Student: What is the target, and where does the binder sit on it?

Tutor: It is a bacterial protein containing a polymerase nucleotidyl transferase domain. The site combines a helix bearing hydrophobic side chains with a neighboring strand and loops, bordered by charged residues. The structures and binding effects here are all computed, not measured, and may be mistaken.

Student: The target sequence is: MLTSFTQGEKMKKTLKQNVLAKLHALKPELAARYRVKGMELFGSVSRDEQHGKSDIDLLVEFSENADMFDLVGLGLFLEERLHRKVDVIPKKALRAELQSAVLAEAIVV

The starting binder, a helical miniprotein of 92 residues, is: SREEYKRIIREEFKKGKPDPKMVEAFKRQLRIVLKHGGIDYIFKLIKNDPDKMTYTVKILSQLYGDLTPEQREKLKKFIKENVSEEDRKKLN

Folding the sequences together gives this model.
Amino acid sequence: MLTSFTQGEKMKKTLKQNVLAKLHALKPELAARYRVKGMELFGSVSRDEQHGKSDIDLLVEFSENADMFDLVGLGLFLEERLHRKVDVIPKKALRAELQSAVLAEAIVV
Amino acid sequence: SREEYKRIIREEFKKGKPDPKMVEAFKRQLRIVLKHGGIDYIFKLIKNDPDKMTYTVKILSQLYGDLTPEQREKLKKFIKENVSEEDRKKLN
């Protein structure tokens, strides 16, 4: 029985959808352990343009009391759970020149 | 807990030759922020914690070749304004 999606469409969405599902499941732990308030996926994985073991690009909103260890710890934790390098970009750190390009492709987790 | 993992990371870096994986993770995250944002955000994260300040500034100095001229000037200003003369000896 065919679904509303073709076989090829299901295969094209597996990495992006897999990453989004895993990040969503981790949200309570990330909030508690790393002061994460929100996350948005961007970059090659969000555009379905990944090659090989592409890095996962993540725009992260931290609580105001977050520090450097929250940032570094989050990156290490996610790399272990996702089996890929994770580039954590704090949302408040993003330069104005880059905001429109990043927000155009960002997917809320 | 959040405080427990932070204590573990801090102790690893204070052991003199911390785990290379932890050092690389620290350098990697600093490079990411420098590339997409600005060095001012890093300064905000370390502003009121002397242990974080000295260590992070040391790592930024090790990444000197990755810094733009503007970022180098900001780092020099931050060190001058925020890092004691005694602690500056630890940067090199």

The best design so far is our reference. If we swap I to R at binder position 32, does the predicted hold change?

Tutor: Yes, it loosens. On helix 2, I32 rests against target D87 and I89. Arginine forms a salt bridge with D87 but gives up I89, which suggests that the charge pair cannot replace the hydrophobic contact.

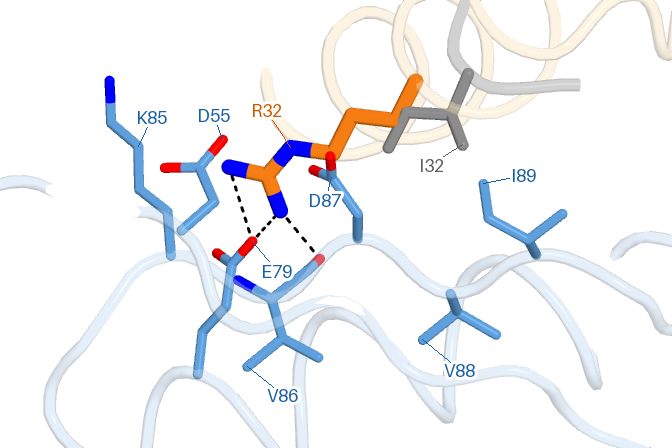
I to R at position 32 near target D87 and I89, with the old side chain gray, the new one orange and target residues blue. The close-ups each come from a single predicted structure, whose polar contacts are dashed; the text goes by what most predictions agree on, which may be fewer bonds.

Student: With I to Y at position 32, is the design a stronger or weaker binder than the reference?

Tutor: Neither; it is predicted to be equivalent. Tyrosine keeps target D87 and I89, reaches V88 and hydrogen-bonds to D57. Its ring may preserve the packing that arginine loses, though binder V33 slips off target P90.

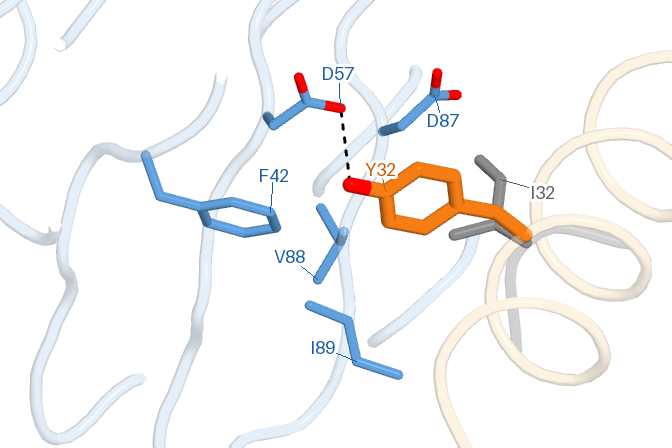
I to Y at position 32, near target D57, D87, V88 and I89.

Student: Is L to K at position 45 better, worse or the same for binding?

Tutor: The same, by prediction. On helix 3, L45 lies against target D67 and M68. Lysine keeps M68, plausibly through its long hydrocarbon stem, and trades D67 for a hydrogen bond to the target's A66 backbone.

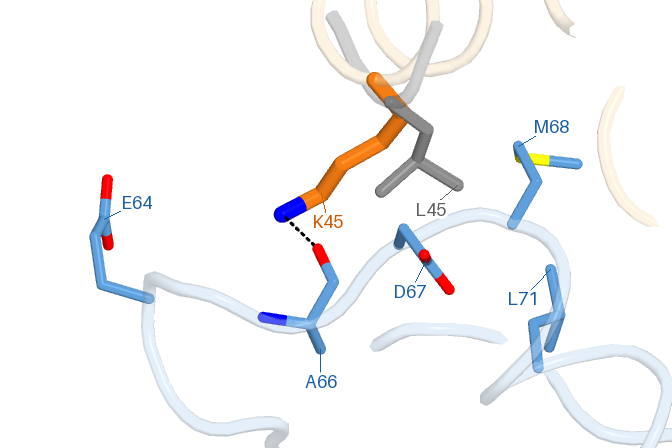
L to K at position 45, near target A66, D67 and M68.

Student: Do K to N at position 6, I to L at position 32 and G to W at position 37 together make a stronger binder?

Tutor: No, a far weaker one is predicted. In the reference, binder K6 meets target D67 and F69, binder I32 meets target D87 and I89, and the binder's loop residue G37 grazes target A93, L94 and R95. The variant cannot be placed reliably, so its contacts are unknown. Tryptophan might crowd the loop, but no substitution can be blamed alone.

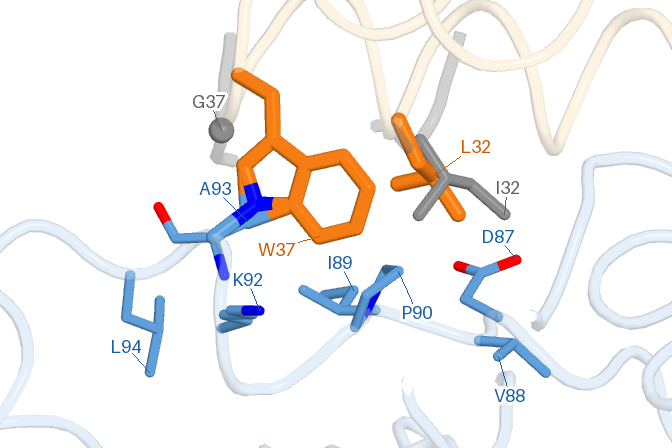
G to W at position 37 and I to L at position 32, near target I89, A93 and L94.

Student: True or false: R to T at position 2 favors binding.

Tutor: False; modelled binding is about unchanged. On helix 1, R2 forms salt bridges with target D67 and D70 but sits near the like-charged target R35. Threonine instead hydrogen-bonds to the target backbone at A32 and R33. Those bonds and reduced repulsion may offset the lost bridges.

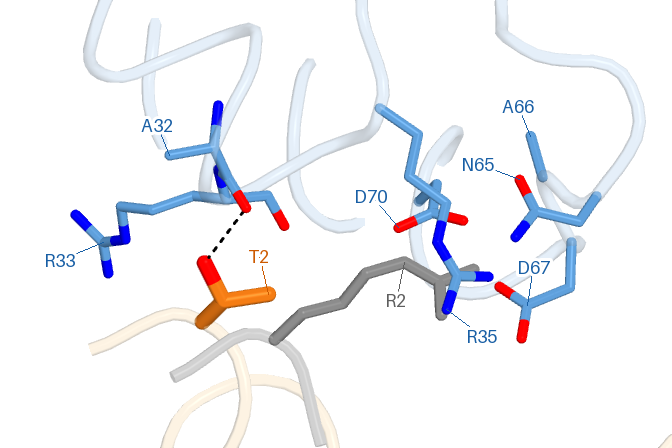
R to T at position 2, near target A32, R33, R35, D67 and D70.

Student: If we swap H to L at position 36, does the binder hold on differently?

Tutor: Not really, in the prediction. Both helix 2 residues touch target I89 and hydrogen-bond to target R95, backbone to backbone, which needs no particular side chain. Leucine also reaches target L98, without evident benefit.

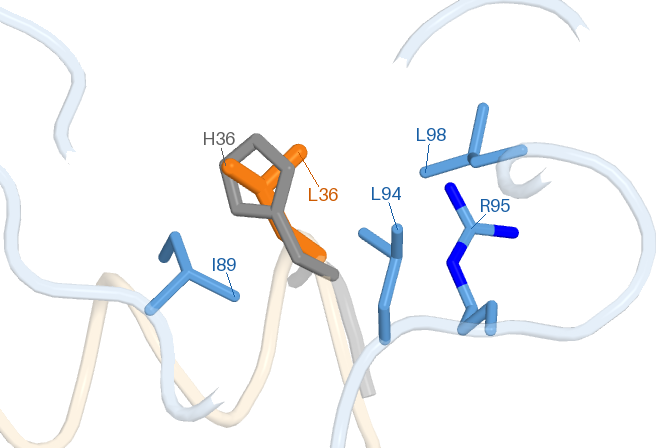
H to L at position 36, near target I89, R95 and L98.

Student: Which describes K to L at position 6, stronger or weaker?

Tutor: Neither; computed binding is equivalent. This helix 1 position loses its salt bridge to target D67 while staying against target F69, so the bridge appears dispensable.

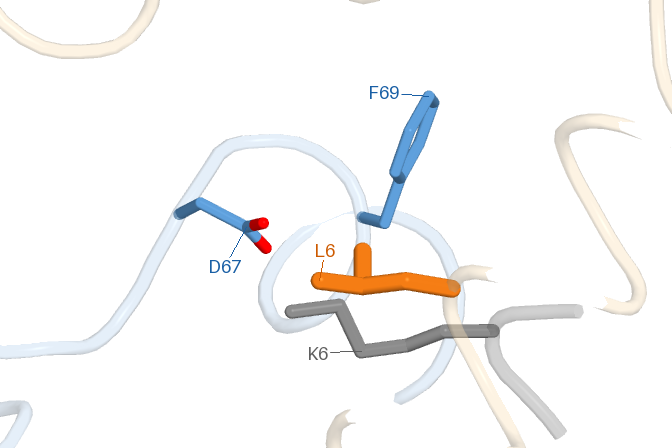
K to L at position 6, near target D67 and F69.

Student: Is R to H at position 28 better, worse or the same as the reference?

Tutor: It is expected to bind about the same. From helix 2, R28 pairs with target D55 and D87 and bonds to the V86 backbone, close to the target's positive K85. Histidine makes only a hydrogen bond to D87. Less repulsion from K85 may compensate.

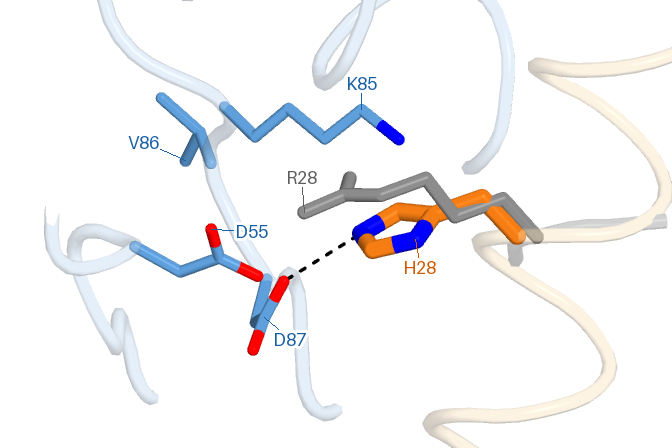
R to H at position 28, near target D55, K85, V86 and D87.

Student: Is the design with I to A at position 9 a stronger binder?

Tutor: Yes, it is predicted to be far stronger, and it becomes the reference. On helix 1, I9 presses against target F69, whereas alanine only brushes it. Elsewhere, binder Q29, K35 and K44 gain hydrogen bonds with target V86, R95 and E64, respectively, although binder K6 leaves F69. Perhaps the branched isoleucine crowds that ring, and trimming it lets the binder settle.

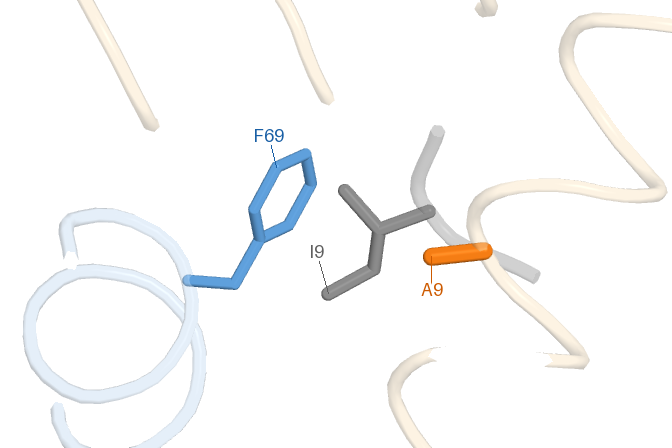
I to A at position 9, beside target F69.

Student: True or false: with A9 carried forward, K to R at position 27 favors binding.

Tutor: False; predicted binding is essentially unaffected. This helix 2 position keeps its positive charge, and neither side chain makes lasting contact with the target.

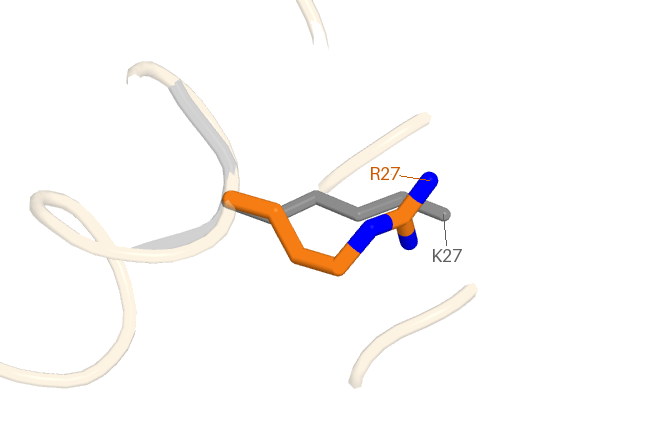
K to R at position 27, with no target residue close enough to draw.

Student: If we swap in S to A at position 1, R to D at position 2 and G to I at position 38, does the hold change?

Tutor: Not really, as modelled. Binder position 1 stays clear of the target. Aspartate at position 2 keeps target R33 and leaves target R35. On helix 3, isoleucine turns glycine's glancing contact with target A93 into packing and a backbone hydrogen bond, while binder Q29 loses its bond to target V86. The effects could be small or could cancel.

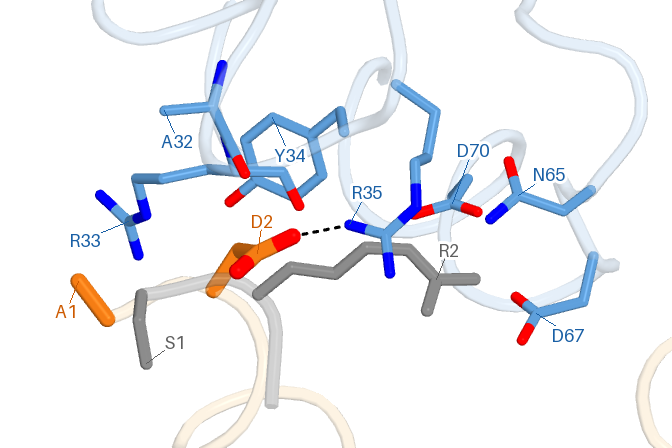
R to D at position 2 and S to A at position 1, with target R33, R35, D67 and D70.

Student: Does Y to V at position 41 give a stronger binder or a weaker one?

Tutor: A much weaker one, by prediction. Both helix 3 residues touch target P90, K92 and A93, so their partners alone don't explain it. Small valine may cover that patch less fully than an aromatic ring. Binder Q29 also loses its bond to target V86, and binder T56 leaves target M68.

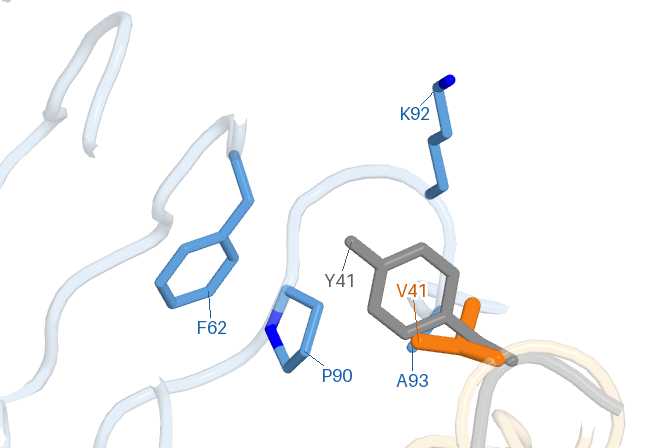
Y to V at position 41, near target P90, K92 and A93.

Student: Take Q to A at position 29, V to M at position 33 and Y to E at position 41. Better, worse or the same?

Tutor: Predicted binding is worse. On helix 2, Q29 touches target V72 and hydrogen-bonds to the V86 and V88 backbone, which alanine's side chain cannot do. Methionine at position 33 keeps target P90 and adds L71. Glutamate at position 41 retains target A93 but loses P90 and K92. Either the missing bonds or the missing ring could contribute.

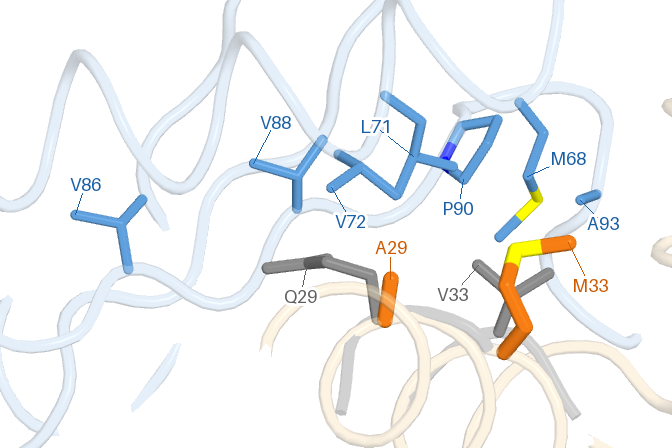
Q to A at position 29 and V to M at position 33, near target L71, V72, V86, V88 and P90.

Student: Does K to R at position 44 make a stronger binder?

Tutor: No, an equivalent one is predicted. From helix 3, lysine engages both the charge and the backbone of target E64. Arginine loses these and lies near the positive target K92, while binder K6 regains target F69. The link to E64 seems optional.

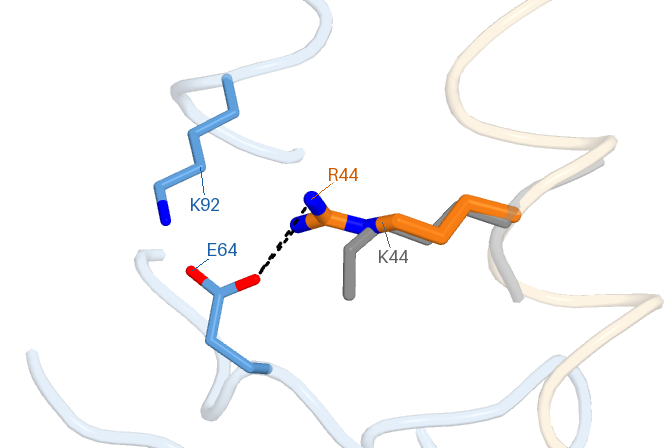
K to R at position 44, near target E64 and K92.

Student: True or false: F to L at position 26, L to Y at position 45 and N to H at position 48 together favor binding.

Tutor: False; they are predicted to disfavor it greatly. On helix 2, F26 spans target M68, F69 and V72, but leucine reaches only V72. On helix 3, tyrosine at position 45 keeps target A66, D67 and M68 but loses L71. Binder N48 hydrogen-bonds to the target backbone at E64 and A66, whereas histidine finds no stable contact. Packing and polar bonds suffer together, so their shares cannot be separated.

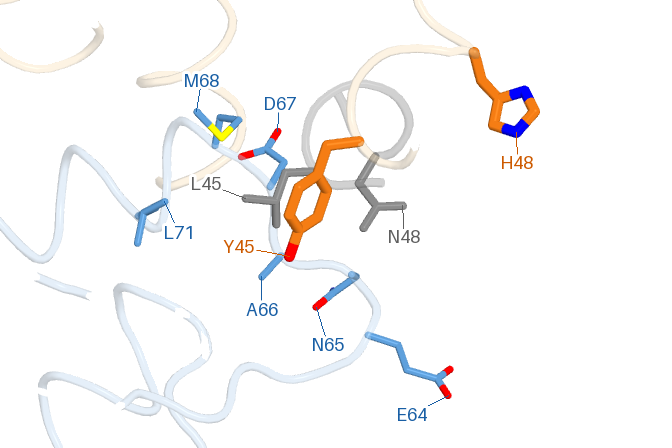
L to Y at position 45 and N to H at position 48, near target E64, A66, M68 and L71.

Student: If we swap in L to M at position 30, H to Q at position 36 and K to S at position 52, does the binder hold on differently?

Tutor: Yes, it is predicted to hold on better, and this becomes the reference. On helix 2, flexible methionine keeps leucine's contact with target M68. Glutamine keeps target I89 and L94 but loses L98 and the backbone bond to R95. In a binder loop, serine only skims target F69, where lysine rests against it, and binder K6 returns to that ring. These contacts, mostly losses, don't explain the gain, and no substitution earns the credit alone.

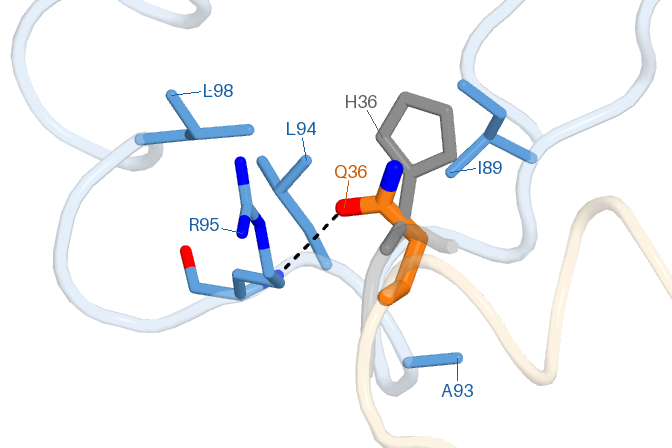
H to Q at position 36, near target I89, L94, R95 and L98.

Student: Which design is best overall?

Tutor: That one, carrying A9, M30, Q36 and S52. It is predicted to bind far better than the start, with a confidently modelled interface.

Its sequence is: SREEYKRIAREEFKKGKPDPKMVEAFKRQMRIVLKQGGIDYIFKLIKNDPDSMTYTVKILSQLYGDLTPEQREKLKKFIKENVSEEDRKKLN

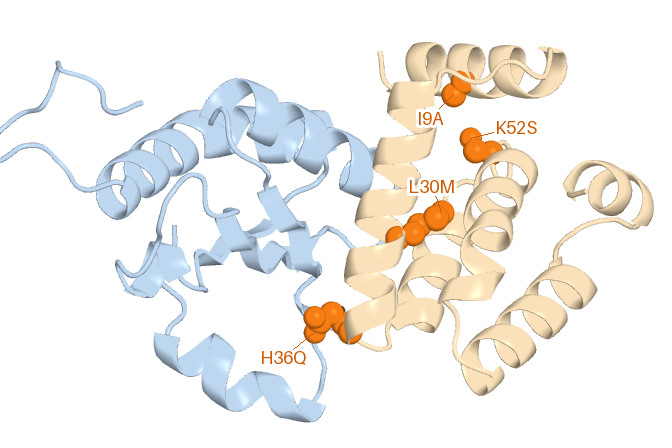
The final complex, with the target pale blue, the binder pale orange and side chains that differ from the start as orange spheres.

Student: What does this target want from a binder?

Tutor: The predictions favor hydrophobic cover for target M68, F69, L71 and V72, supplied by binder F26, M30 and L45, with a small residue at position 9 beside F69. Along target I89 to A93, they favor isoleucine or tyrosine at binder position 32 and a broad side chain like tyrosine at 41. The amides of binder Q29 and N48 bond to the target backbone and look worth keeping, although the evidence for them, as for F26 and M30, comes from combined substitutions.

The charged residues at binder positions 2, 6, 28 and 44 each tolerate replacement. The predictions argue against a bulky isoleucine at 9, arginine at 32 and shrinking the ring at 41 to valine, suggesting that a close fit matters more here than extra charge pairs.